# Side-chain replacements in a minibinder against apx1049

The starting design was a 90-residue minibinder that lay across apx1049, a de novo designed apixaban-binding protein, mainly through its second helix. A computer model supplied every structure and binding change described here; nothing was measured experimentally.

Target sequence: SGGSSARIAKAKKLIYKLEKLWNARDNDGILKLFKDDAVFNLNGVPYKGKEAIKKVLESAPKAKYKITKIDIKIVGNEIIVNVDVLATGPSGFTLKVKSTITFDEDMKITSYEVNLEGS

Starting binder sequence: MKIKIKNIDEIPTEALEEFLEVLEKYLSKPSKEEKEKARAPFLFAISLYGGPPNLDLKKYAKDPDLLRSLFEDYRDQVKAALEKRKKEAQ

Structure prediction before any mutation:
């Protein structure tokens, strides 16, 4: 569906699917949501393409992720989602994470930016 | 410059052991280039184990020598904490 309401609803569903996949450590499931030439940017460091992104996902520590805020905007044929997340690590410490995720018209991720707060 | 892990006594022993593995995995990478490629995910990882460091993460992500020094400081602190716990359990 190409309607704005349907695309917003699908984007929201994909964001919660991402939360579930991150918590399950399902890196293959996460990678399937990306376009082949997507960029994952972690604290200003870009990782381009699925091969590089896979290595970043494999380096991720055990953590529990909880979405606390979702803001969805339509910009032309793209959907831009700003997500606030709490990440709780194996030591019990929690970090605030702000993410910006861009979906193309096929609802594939073209850009996924993650920034840590609290330092 | 030494950056202290302020909450190290609150970290469970199993988590400290995992923390040490992460620190040593980063430090054992064979080149500056491989450390540079891994800097962002590993900096994120140590923040989840030791809590957010009281430092500018973007500055550390840009400077591989400063980042290496941070990882070395953390490794030494984690090793010392684990050795102390081992002795106290005897």
């Amino acid at each position: 569906s190409g309607g704005s309401s349907a695309r917003i609803a699908k984007a929201k569903k994909l964001i919660y699917k991402l939360e579930k996949l991150w918590n399950a450590r399902d890196n293959d499931g996460i990678l399937k949501l990306f376009k082949d030439d997507a960029v994952f940017n972690l604290n200003g460091v870009p990782y381009k393409g699925k091969e590089a992104i896979k290595k970043v996902l494999e380096s991720a520590p055990k953590a529990k992720y909880k979405i606390t805020k979702i803001d969805i905007k339509i910009v032309g044929n793209e959907i831009i989602v700003n997500v606030d997340v709490l990440a709780t690590g194996p030591s019990g410490f929690t970090l605030k994470v702000k993410s910006t995720i861009t979906f193309d018209e096929d609802m594939k991720i073209t850009s996924y930016e993650v920034n840590l707060e609290g330092s | 410059m030494k950056i202290k892990i302020k909450n190290i006594d609150e970290i469970p022993t199993e988590a400290l052991e995992e923390f040490l593995e992460v620190l040593e995995k980063y430090l054992s990478k064979p080149s500056k280039e491989e450390k540079e490629k891994a800097r962002a995910p590993f900096l994120f990882a140590i923040s989840l184990y030791g809590g957010p460091p009281n430092l500018d993460l973007k500055k550390y992500a840009k400077d591989p020598d400063l980042l290496r020094s941070l990882f070395e400081d953390y490794r030494d602190q984690v090793k010392a904490a684990l050795e102390k716990r081992k002795k106290e359990a005897q």

On that helix, Ala40 and Pro41 rested against the target's Leu42 and Tyr47, Phe44 met target Leu116, and Leu48 nestled among target Pro61, Ala87, Gly89 and Leu95. The binder's Ile11, Ala15 and Tyr49 lined the target loop around Ser91. Each round made replacements in the running best, initially this design, and was compared with it.

## Round 1: Phe44 to Glu, Ala61 to Leu

The pair brought a large predicted loss, with no reliable binding pose. Phe44 had touched target Leu116, whereas Ala61 had no steady partner. Putting a charge on that hydrophobic surface was the likelier cause.

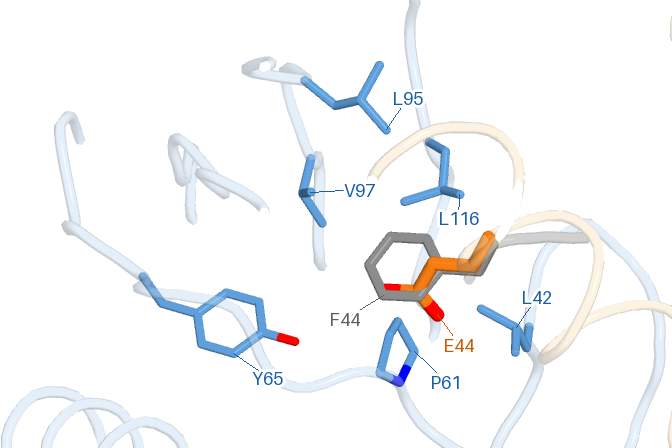
Phe44 to Glu near target Leu42, Val97 and Leu116, with the old side chain gray, the new one orange and target residues blue. Dashes in these pictures mark polar contacts in a single prediction; the discussion ignores those that don't recur across predictions.

## Round 2: Ala15 to Glu, Ala45 to Phe

A large loss was predicted, and the binder could not be placed confidently. Ala15 had sat against target Pro90 and Ser91, and Ala45 against target Pro61. Either spot may have lacked room for its new occupant.

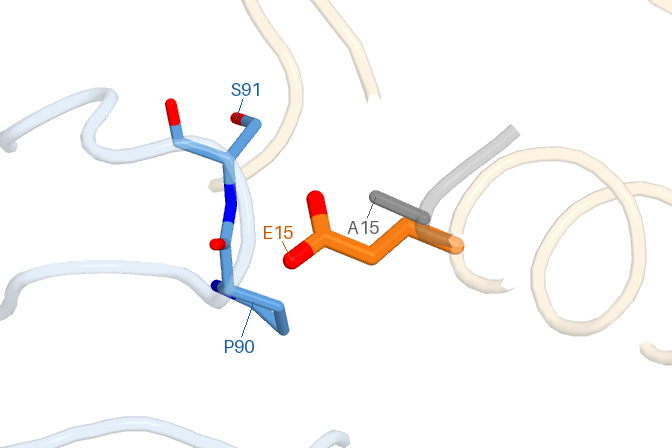
Ala15 to Glu beside target Pro90 and Ser91.

## Round 3: Ala15 to Val, Ala40 to Phe

These gave a predicted loss. Val15 kept alanine's partners, but Phe40 traded target Tyr47 for Asn43, and neighboring Arg39 and Pro41 lost touch with target Val45 and Val56, respectively. The ring may have nudged the helix aside.

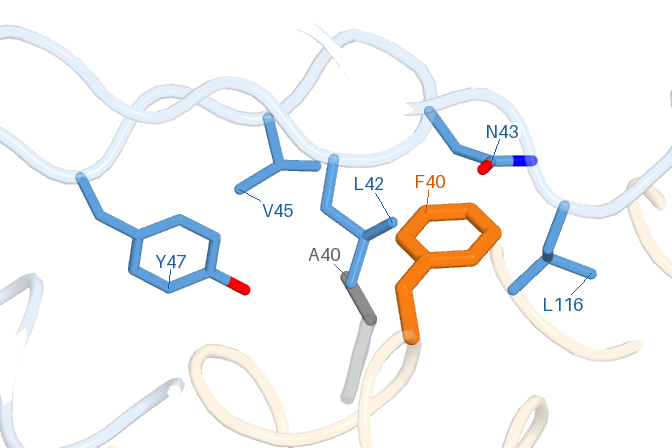
Ala40 to Phe among target Leu42, Asn43, Val45 and Tyr47.

## Round 4: Ala38 to Leu, Ala61 to Leu

The result was a predicted gain, and both leucines entered the running best. Ala38 had only grazed target Tyr47, while Leu38 reached target Lys55, whose long side chain offers nonpolar surface. Leu61 found a new partner in target Asn43. Either could have helped by extending the interface.

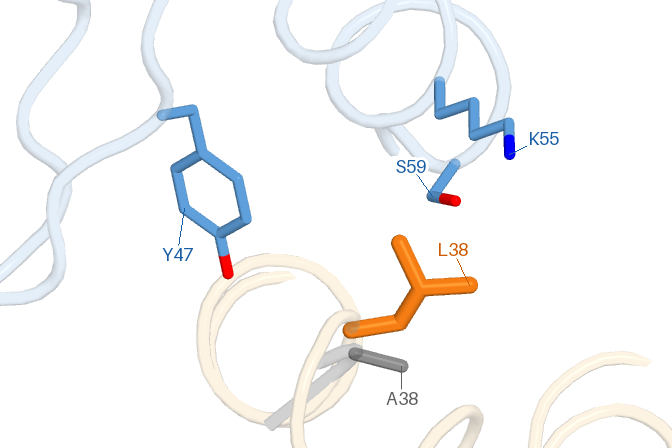
Ala38 to Leu near target Tyr47, Lys55 and Ser59.

## Round 5: Arg39 to Tyr, Tyr49 to Trp

Predicted binding suffered a large loss, leaving no dependable pose. Arg39 had leaned on target Val45. Tyr49 had touched target Pro61 and Pro90 and hydrogen-bonded to Ser91 through backbone, an arrangement that bulkier tryptophan may have crowded.

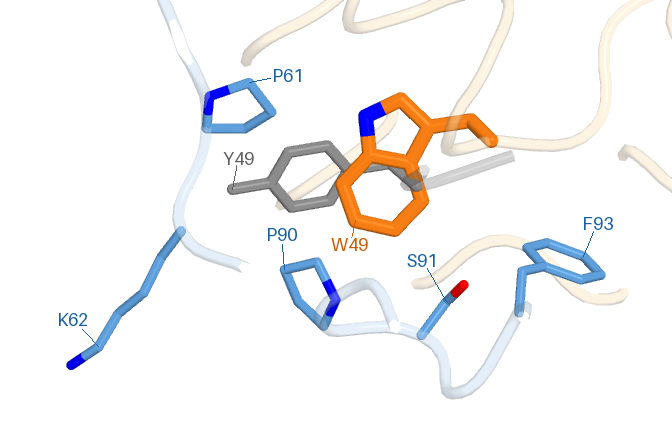
Tyr49 to Trp near target Pro61, Pro90 and Ser91.

## Round 6: Arg39 to Lys, Ala45 to Gln

This variant showed a large predicted loss and no convincing placement. Lysine preserved the positive charge beside target Val45, so suspicion fell more on glutamine, which was long and polar for the spot against target Pro61.

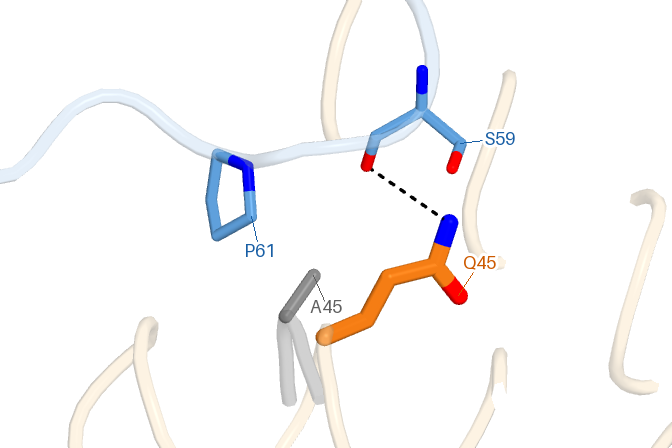
Ala45 to Gln beside target Ser59 and Pro61.

## Round 7: Glu18 to Gln, Arg39 to Gln

The model predicted a large loss and settled on no pose. Gln18 lacked the charge for Glu18's salt bridge to target Lys62, and Gln39 shortened the side chain that had met target Val45. Either could have mattered.

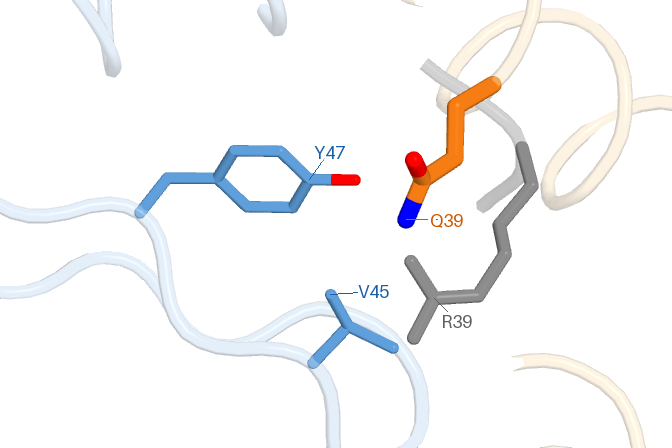
Arg39 to Gln near target Val45 and Tyr47.

## Round 8: Ala15 to Phe, Ala45 to Leu

A large predicted loss followed, without a trustworthy pose. The alanines had faced target Pro90 and Pro61, respectively. Every enlargement of Ala45, polar or hydrophobic, had accompanied this result, suggesting a size limit, though none came alone.

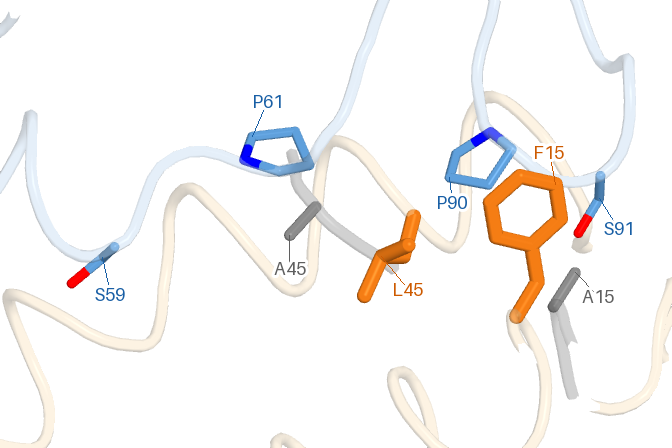
Ala15 to Phe and Ala45 to Leu, laid onto the earlier design's pose, near target Pro61, Pro90 and Ser91.

## Round 9: Gly51 to Val, Leu61 to His

Together they produced a predicted loss. His61 still touched target Asn43, but Val51 lacked glycine's faint contact with target Phe93, and adjacent Pro52 left target Leu95. Branched valine may have restricted a loop that benefited from glycine's flexibility.

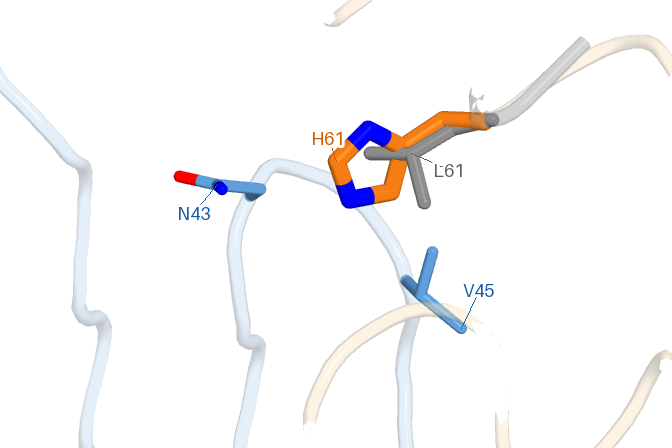
Leu61 to His beside target Asn43 and Val45.

## Round 10: Glu18 to Leu, Lys37 to Leu

The predicted loss was large, and the pose became uncertain. Leu18 could not form the salt bridge to target Lys62. Lys37's hydrogen bond to target Tyr47 had involved backbone, which leucine retains, making position 18 the more plausible cause.

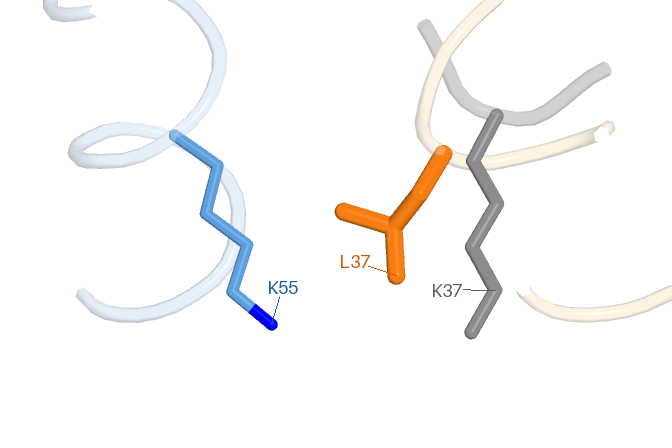
Lys37 to Leu near target Lys55.

## Round 11: Arg39 to Gln, Pro41 to Arg

These led to a large predicted loss, with no credible docking. Pro41 had fitted among target Leu42, Tyr47, Val56 and Ser59, a largely nonpolar hollow probably ill-suited to arginine. Gln39, at the target Val45 contact, had also featured in an earlier loss.

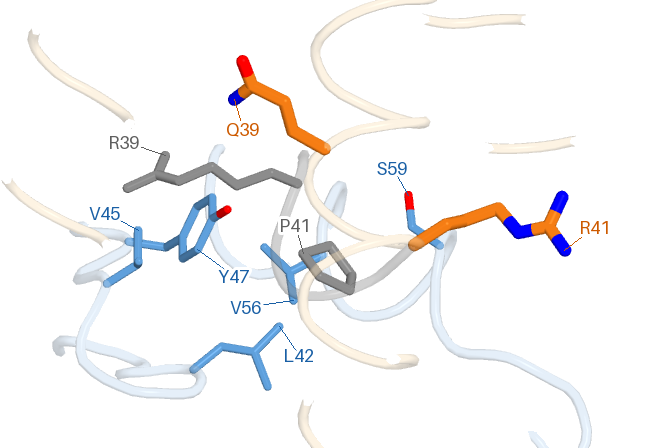
Pro41 to Arg and Arg39 to Gln near target Leu42, Val45, Tyr47 and Val56.

## Round 12: Pro41 to Trp, Tyr49 to Leu

Here the prediction was a large loss and an unresolved pose. Tryptophan was probably too big for proline's hollow by target Val56, while Leu49 removed the ring that had lain against target Pro61 and Pro90.

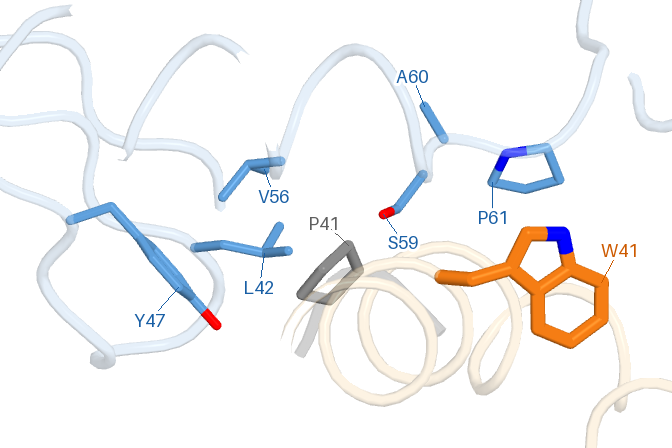
Pro41 to Trp among target Leu42, Tyr47, Val56 and Ser59.

## Round 13: Pro30 to Phe, Pro53 to Ile

This pair yielded a predicted gain and was carried into the running best. Neither loop position touched the target steadily before or after, so the contacts did not explain it. Removing prolines may have let the loops settle differently.

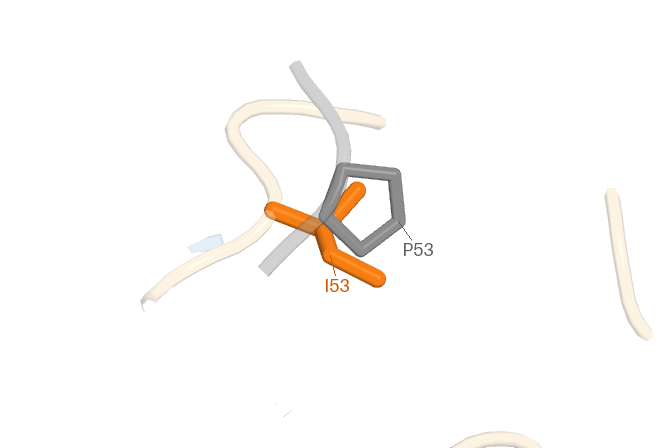
Pro53 to Ile, with no target residue close enough to draw.

## Round 14: Pro41 to Glu, Leu57 to Phe

A large loss was predicted. Glu41 stayed in the hollow but lost target Leu42, and Phe57 moved from target Leu116 and Ser119 to Leu42 and Asn43. Binder Arg39, Phe42 and Leu61 also lost contacts. Partly burying a carboxylate was probably costly, and the ring may have added strain.

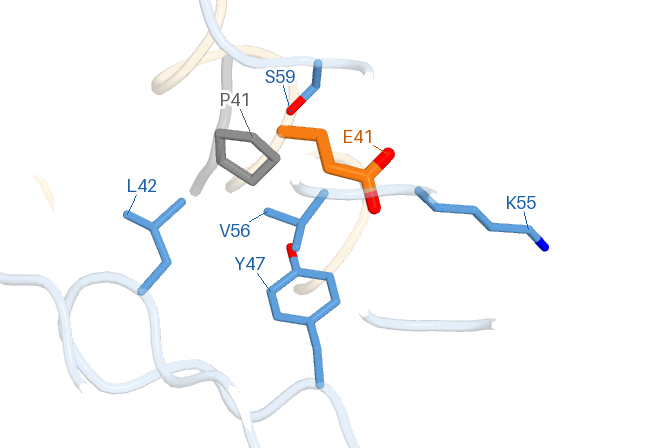
Pro41 to Glu among target Leu42, Tyr47, Val56 and Ser59.

## Round 15: Ile11 to Pro, Leu48 to Met

The outcome was a large predicted loss, which the small contact changes did little to explain. Pro11 retained target Ser91 and Phe93, and Met48 merely exchanged target Ala63 for Thr88. Proline may have constrained the backbone, or flexible methionine filled the pocket less well.

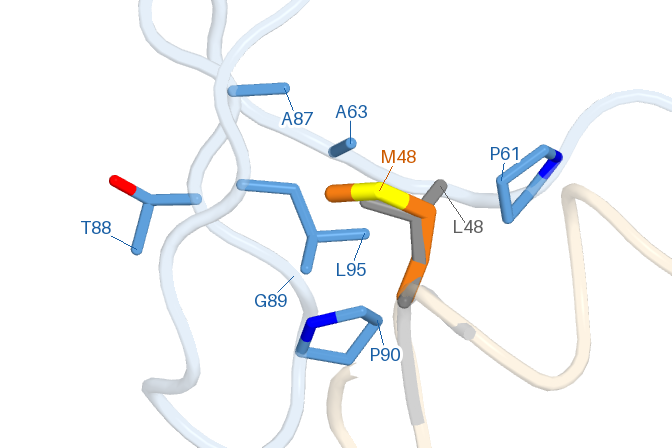
Leu48 to Met among target Pro61, Ala63, Ala87, Thr88 and Leu95.

## Round 16: Tyr49 to Met, Leu55 to Met

These registered a predicted loss. Met49 kept the contact with target Pro90 and the backbone hydrogen bond to Ser91, while position 55 still had no steady partner. Leu48 slipped from target Ala63, hinting that tyrosine had helped seat the helix.

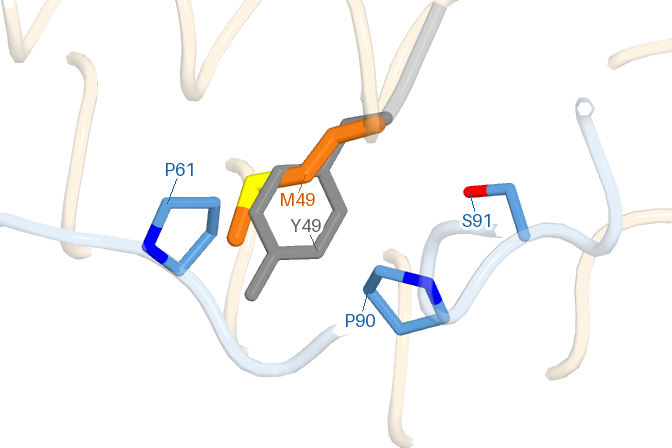
Tyr49 to Met near target Pro61, Pro90 and Ser91.

## Round 17: Tyr49 to Phe, Leu57 to Ile

The combination gave a predicted loss. Phe49 preserved tyrosine's contacts, but Ile57 left target Leu116 and Ser119 for Asn43. Binder Leu48 and Pro52 lost target Ala63 and Leu95, respectively, and new contacts around target Ser91 apparently did not compensate.

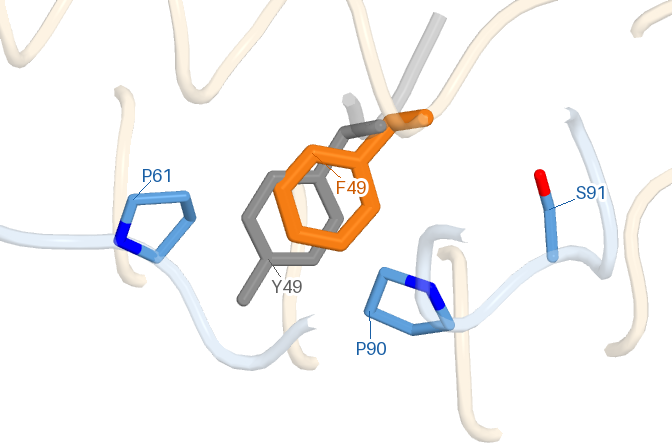
Tyr49 to Phe near target Pro61, Pro90 and Ser91.

## Round 18: Ala15 to Val, Phe42 to Tyr

Predicted binding was essentially unchanged, and the running best stood. Val15 added target Ser91 to its Pro90 contact, and Tyr42 remained on target Ser59. Valine thus seemed tolerable, pointing toward Phe40 as the problem in round 3.

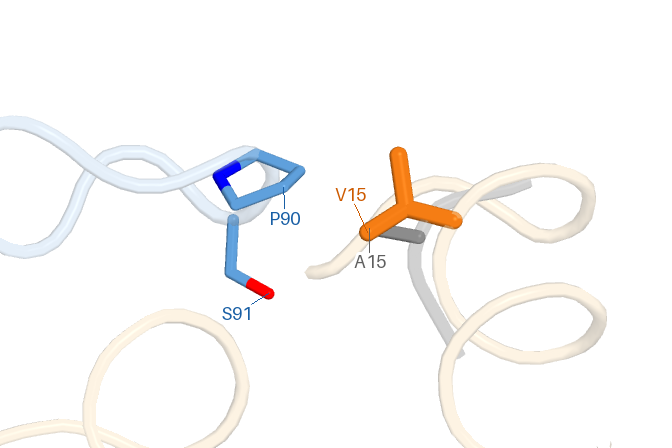
Ala15 to Val beside target Pro90 and Ser91.

## Round 19: Ile3 to Val, Lys37 to Phe

A predicted gain made this the running best. Phe37 kept the backbone hydrogen bond to target Tyr47 and added packing against Tyr47, Ala52 and Lys55, while position 3 still made no steady contact. The ring probably helped by covering that patch and removing a like charge near target Lys55, though it was never tried alone.

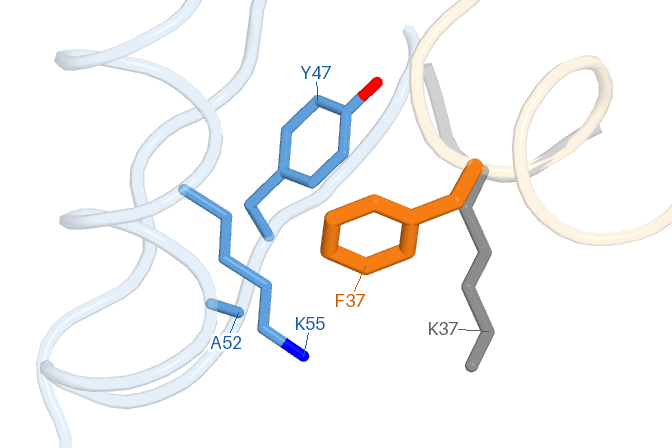
Lys37 to Phe among target Tyr47, Ala52 and Lys55.

## The final design

The best design overall carried Val3, Phe30, Phe37, Leu38, Ile53 and Leu61. It showed a large predicted gain over the start, with a confidently modelled interface.

Final binder sequence: MKVKIKNIDEIPTEALEEFLEVLEKYLSKFSKEEKEFLRAPFLFAISLYGGPINLDLKKYLKDPDLLRSLFEDYRDQVKAALEKRKKEAQ

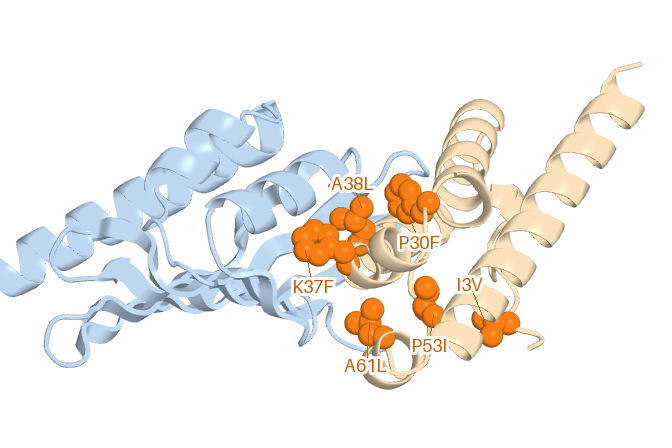
The final complex, with the target pale blue, the binder pale orange and side chains that differ from the start as orange spheres.

## What this target wants from a binder

The predictions favored a mostly hydrophobic helix face, though paired replacements left individual contributions uncertain. Compact binder residues suited the close approaches: Ala40 by target Leu42 and Val45, Pro41 by target Val56, Ala45 on target Pro61, and alanine or valine at 15 by target Pro90. Larger nonpolar ones carried the rest: Phe44 and Leu57 on target Leu116, Leu48 by target Ala87 and Leu95, and Tyr49 along the Ser91 loop.

Predicted gains came with hydrophobic additions at the rim, notably Phe37 by target Tyr47 and Leu61 by target Asn43, and with the unexplained loop replacements. The predictions argued against charge at binder positions 41 and 44, bulk at 40, 41 and 45, and replacing Tyr49 or Leu57. They also favored keeping Arg39 and Glu18, although Glu18's salt bridge was not among the final contacts.